Shaping an antibody Fv against a streptococcal DUF2969 protein

The starting design was an antibody Fv, modelled against a DUF2969 domain-containing protein from Streptococcus.

Target: MSKKDKKITVEIVEGKVNLSNSEVNGFQLKIGRKVIGSIVEMDEKFAVVQNNDVLSFHKSMDLAVSNIIEKYNLNH

Starting design: VH: QVQLLQSGAELVRPGSSVKISCKASGYTFTDYQMHWVKQRPGQGLEWIGQIDPEDGETHYNGNFRDKATLTADKSSSTAYMHLSSLTSEDSAVYFCARLTIGLDPDAYWGQGTLVTVSA VL: DIQMTQSPASLSVSVGETVTITCRASENVYLFLIWYQQKQGKSPQLLVYATSKLADGVPSRFSGSGSGTQYSLKINSLQSEDFGSYYCQHNLGYRFTFGAGTKLEIK

The predicted pose of the binder on its target:
């Protein structure tokens, strides 16, 4: 049981994202100053990146953000 | 059921101070930030700031940094807002609220506390 | 801080009309956009969260939309109980901001 999920403050910052053991430009999604997911724009789609890997593609930044947050809330 | 119960109306003199309370029930008080909002008569909502009751960390609207001080008492599940150096511009209804965070659907508001600053 | 510019400041309309209220953020708020309804003398009530999701009990004649810096609240077929004030708010980061409000009045 984690109390941290109940008082999360969400930030989104531009920054470097680790993908396939390289750094690329993208966005970092943070809760309580902890990065919980990253997003890289690729060919007019938005890739959700975690642990160096692409997990999913979304047609908009907003959908990629929602995907990360919903997964975080369900797992915490 | 979540409830935020605020202290009663205040009639105060210019230059004085006031402390408004907000007692939370129906949830774990330290799990959520408490927000404070000002509304002057016939005017809009103005965010004052927030406090994390767990560790007392605060964040303020810059317009209120010299006006409002937020504190919380974990043992009584009560948040407080202290307003200093009162003027007629501080006459307003003040709400405490547990505001929606992230993409979460929950929002809860206190009933409001009227503060009237009169000579 | 992210500024929220809400328009119009007031509307005078009749029951049955469709209204649209807009809110522009000074920075991208990435769907972290909320709408409140407030009746005279009452606390604000959550209407829309996450840009387009209706709070429990909110009629389907209300809809929210938007992305990036531009967001809207639409009320189809306005009802007498819809008169009051409406506020947008972002909840991104540690410091929140409300729009200045829109007063919706009976014509």

Binder residues are marked HC (heavy chain) or LC (light chain) and numbered sequentially along each chain; unmarked residues are the target's. Every structure here was computed, and each verdict on binding is a prediction from a modelled interface, never a measurement.

The heavy chain sat mainly on the target loop running from K6 to T9, with HC D52 forming a salt bridge to K7. The light chain covered strand residues V10 to I12 and a helix bearing M61, D62, V65 and I69, while LC G93 hydrogen-bonded to V10, backbone to backbone. Each step below was compared with the template, the best design up to that point.

I'd call the first swap, HC Q33->W in CDR-H1, about neutral for predicted binding. Like glutamine, tryptophan lay against K7 and hydrogen-bonded to T9, so the larger ring found no new partner. The template stayed as it was.

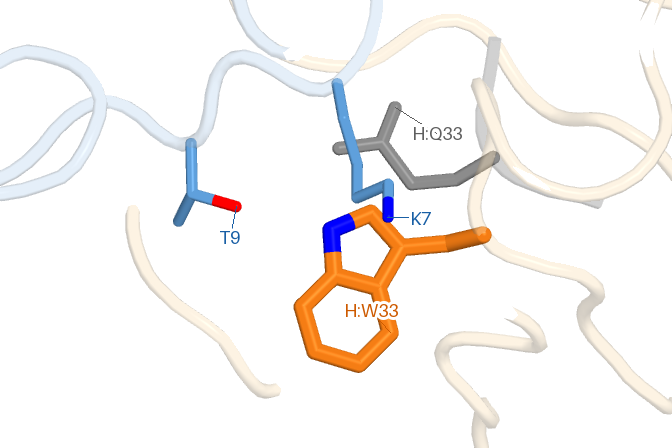
HC Q33->W beside target K7 and T9, with the old side chain gray, the new one orange and target residues blue. Throughout, dashed lines are the polar contacts of just the one model drawn; the text follows the consensus of the predictions, so the two can differ.

Given HC I101->G in CDR-H3, the binder was predicted to bind better. Isoleucine had rested on K7 and I8. Glycine instead made a backbone-to-backbone hydrogen bond with I8, and HC E54 gained a salt bridge to K7. Removing the side chain probably let the two backbones approach. This became the template.

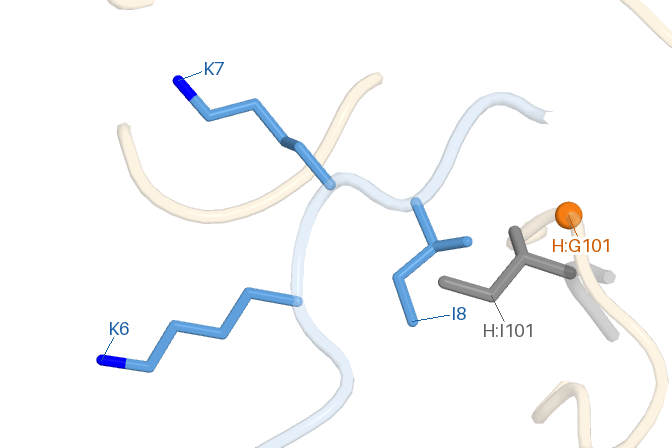
HC I101->G with target K6, K7 and I8.

Predicted affinity after LC Y94->F, in CDR-L3, was reduced. Phenylalanine still lay against T9 and E11, but LC L92 lost its contact with V10. The missing hydroxyl may have suited these polar neighbours, although it had no identified hydrogen bond. Tyrosine stayed.

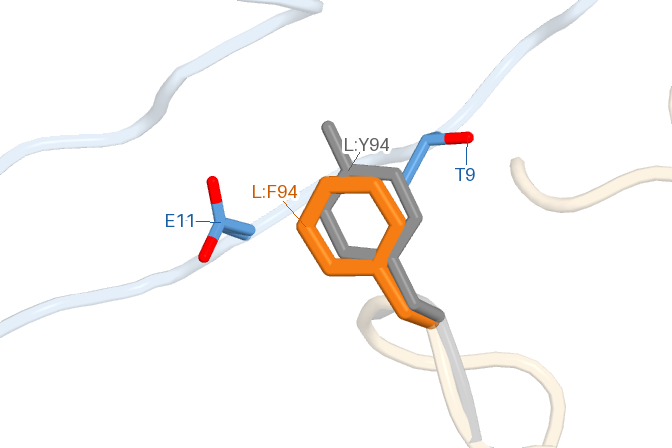
LC Y94->F with target T9 and E11.

For HC Q33->W, now tried alongside HC G101, the predicted affinity class was improved. Tryptophan kept the contact with K7, while the hydrogen bond to T9 and the HC E54 salt bridge both disappeared. Those losses do not explain a gain, though a broad ring can pack well along a lysine. The swap joined the template, showing that a neutral change can matter on another background.

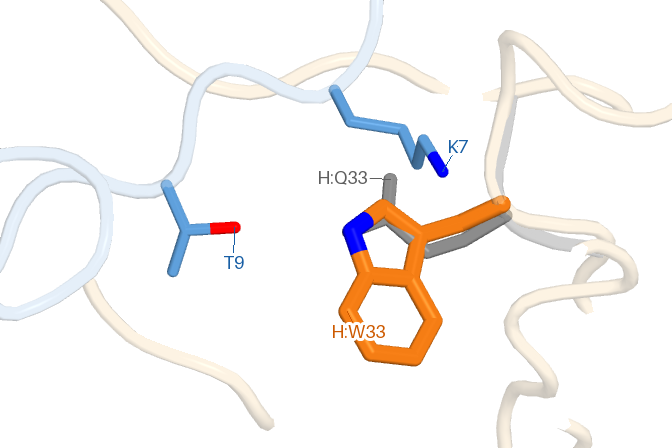
HC Q33->W with target K7 and T9.

For modelled binding, LC L31->I in CDR-L1 was beneficial. Leucine had leaned on D62 in the helix; isoleucine did so too and added a backbone hydrogen bond to it. Branching nearer the backbone may have settled the loop in a suitable position. This swap was also carried forward.

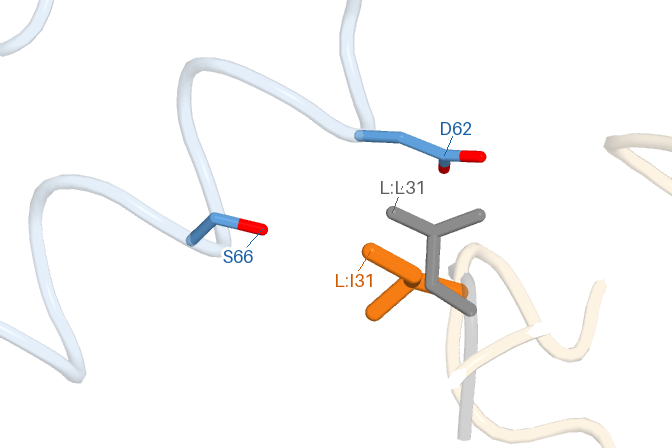
LC L31->I with target D62 and S66.

With HC G101->V, computed affinity fell below the template's. Glycine only grazed I8 by this stage, whereas valine packed against it, and LC I31 gained contact with V65. However, the HC T30 backbone bond to K7, the HC D31 salt bridge to K6 and the HC Y32 contact with K6 were lost. Added bulk seemed to dislodge CDR-H1, and glycine was kept.

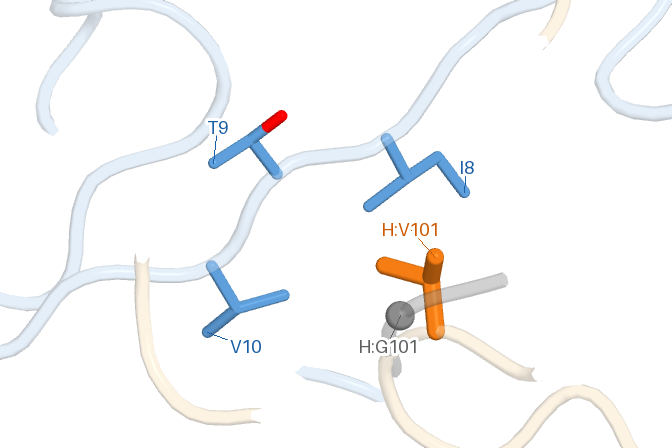
HC G101->V with target I8, T9 and V10.

I'd call LC Y94->M a heavy loser for predicted binding. Methionine touched T9 but not E11, and LC I31 no longer packed against D62. Since phenylalanine had cost less, the ring probably helped span T9 and E11, with the hydroxyl adding something further. The swap was dropped.

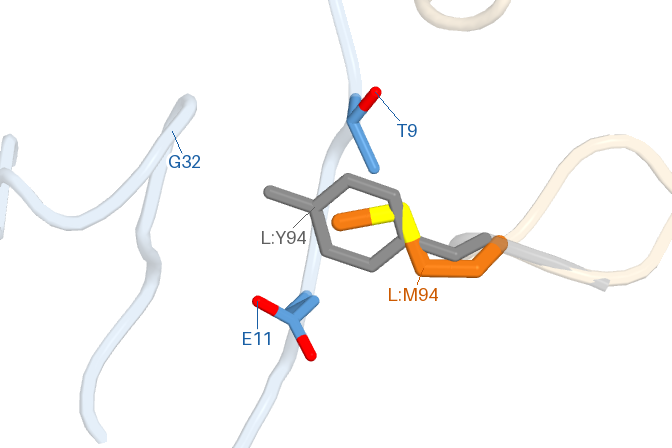
LC Y94->M with target T9, E11 and G32.

Given LC L92->R in CDR-L3, the binder was expected to bind far worse. Leucine had rested on V10, but the variant could not be placed reliably, so its contacts were unknown. A long, charged side chain plausibly fitted this nonpolar spot poorly. Leucine remained.

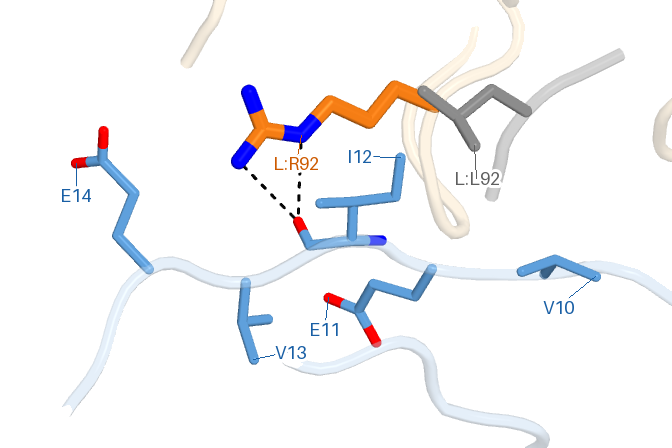
LC L92->R with target V10, E11, I12, V13 and E14.

Predicted affinity after HC G101->N was sharply reduced. Glycine had only brushed I8, and asparagine gave no trustworthy binding arrangement. Isoleucine, valine and asparagine had each fared worse than glycine, suggesting little room for a side chain. The template was retained.

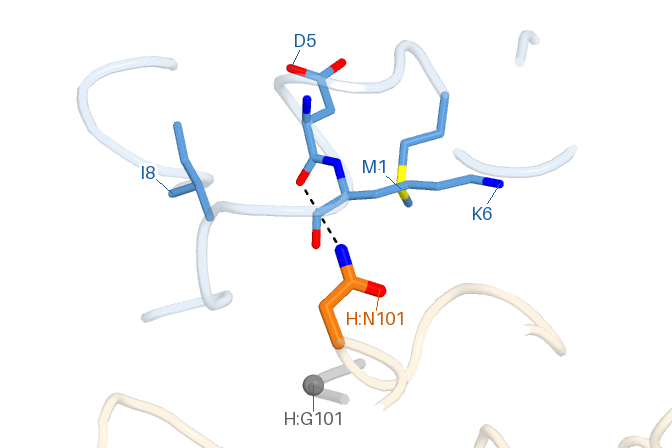
HC G101->N with target M1, D5, K6 and I8.

The predicted affinity class for LC L92->I was severely compromised. Leucine's contact with V10 gave way to an uncertain pose, as it had with arginine. Isoleucine is just as nonpolar as leucine, so shape probably mattered here as well. The swap was discarded.

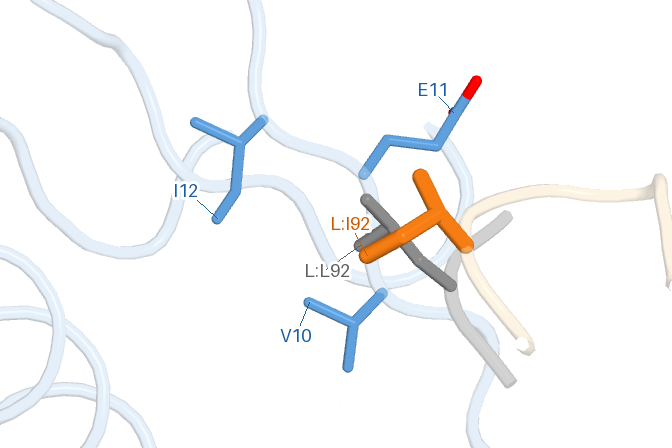
LC L92->I, laid onto the earlier design's pose, with target V10, E11 and I12.

For modelled binding, HC T100->S in CDR-H3 was roughly neutral. Threonine had scarcely reached K6, and serine made no consistent target contact. The lost methyl group apparently contributed little, and the template kept threonine.

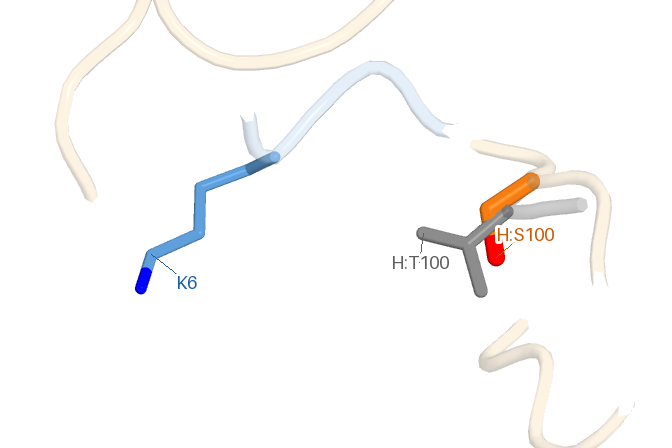
HC T100->S with target K6.

With LC I31->A, computed affinity fell far below the template's. Alanine hardly touched D62 and lacked the backbone hydrogen bond. The binder also shifted, separating HC Y32 from K6 and LC L92 from V10. Even a backbone bond may depend on a side chain that holds the loop in place. Isoleucine stayed.

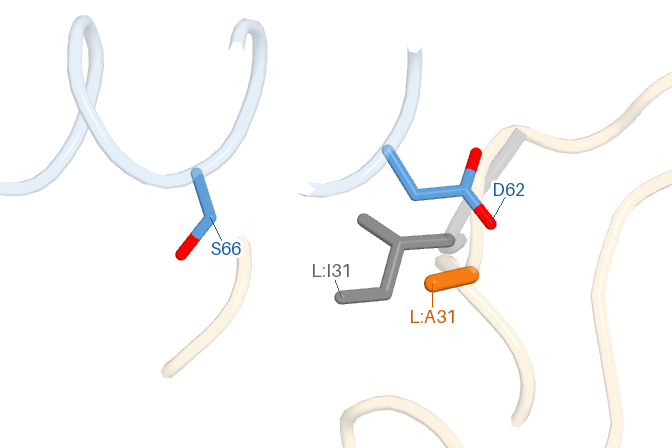
LC I31->A with target D62 and S66.

I'd call LC Y30->V, in CDR-L1, a major loser for predicted binding. Tyrosine had bridged I12 on the strand and M61 on the helix, while the valine variant had no dependable pose. Valine was probably too short to reach both, and it was not adopted.

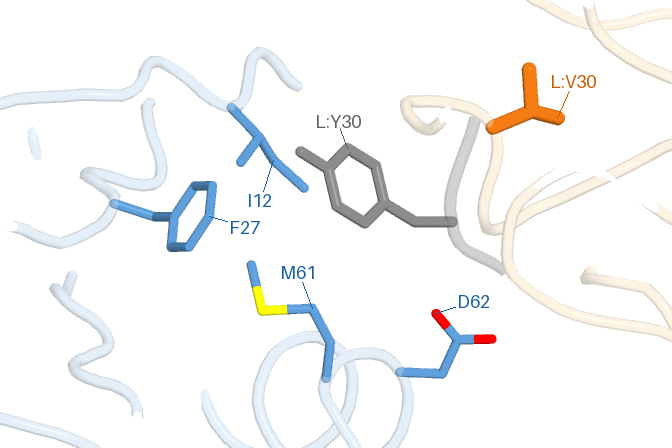
LC Y30->V, laid onto the earlier design's pose, with target I12, F27, M61 and D62.

Given LC F32->E in CDR-L1, the binder was predicted to bind much worse. Phenylalanine had covered V10, V65 and I69, a hydrophobic patch shared by strand and helix. With glutamate the placement was unreliable, plausibly because burying a charge there is costly. The ring was kept.

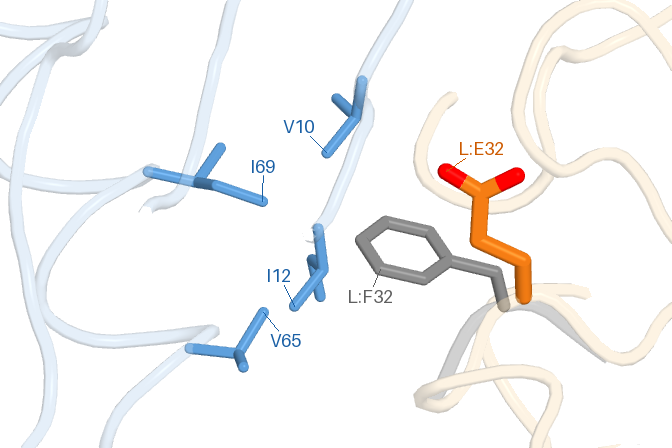
LC F32->E, laid onto the earlier design's pose, with target V10, I12, V65 and I69.

Predicted affinity after HC D31->E, in CDR-H1, was essentially unchanged. Both acids lay against K6 and formed a salt bridge with it, so the flexible lysine seemed to accommodate either length. Aspartate remained in the template.

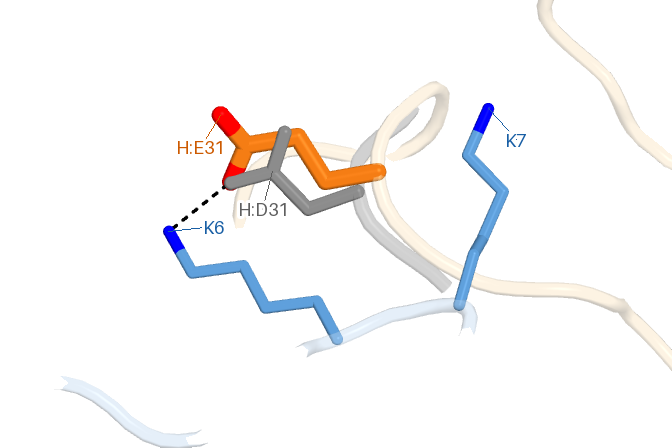
HC D31->E with target K6 and K7.

The predicted affinity class for HC W33->D was badly compromised. Aspartate gave up tryptophan's contact with K7 and only skimmed K6 and T9. The binder moved: HC L103 met N73, LC Y30 met D62, and LC N28 hydrogen-bonded to D62. Meanwhile HC T30 lost its bond to K7, and HC D31 lost both packing and salt bridge with K6. Glutamine and tryptophan had each reached along K7, which suggests that packing mattered more here than opposite charge. Tryptophan stayed.

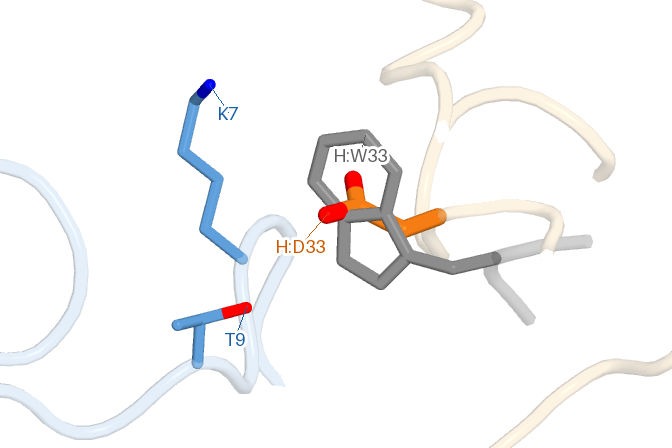
HC W33->D with target K7 and T9.

The best design overall carried HC Q33->W + HC I101->G + LC L31->I. It was predicted to bind far better than the start, with a confidently modelled interface.

Final design: VH: QVQLLQSGAELVRPGSSVKISCKASGYTFTDYWMHWVKQRPGQGLEWIGQIDPEDGETHYNGNFRDKATLTADKSSSTAYMHLSSLTSEDSAVYFCARLTGGLDPDAYWGQGTLVTVSA VL: DIQMTQSPASLSVSVGETVTITCRASENVYIFLIWYQQKQGKSPQLLVYATSKLADGVPSRFSGSGSGTQYSLKINSLQSEDFGSYYCQHNLGYRFTFGAGTKLEIK

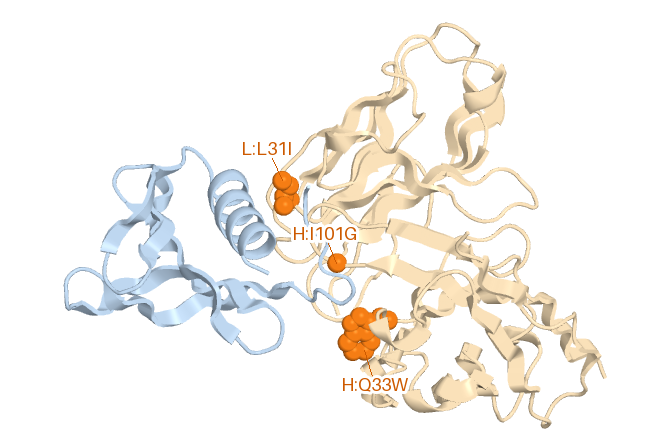
The whole final complex, with the target pale blue, the binder pale orange and side chains that differ from the start as orange spheres.

At the target's lysine-rich loop, the predictions favored acidic partners backed by packing. HC D104 paired with K4, either acid at HC position 31 with K6, and HC D52 with K7, while HC Y32 lay against K6 and HC W33 against K7. Glycine was preferred at HC position 101, next to I8, whereas HC position 100 tolerated threonine or serine.

Across the strand and helix, the predictions favored large, well-fitting side chains: LC F32 over V10, V65 and I69, LC Y30 between I12 and M61, LC L92 on V10, LC Y94 across T9 and E11, and LC I31 at D62. Backbone bonds from HC T30, LC I31 and LC G93 completed the fit. The changes to avoid were adding charge at the hydrophobic patch, crowding HC position 101, shrinking the packing residues, and assuming that similar side chains, such as leucine and isoleucine, were interchangeable.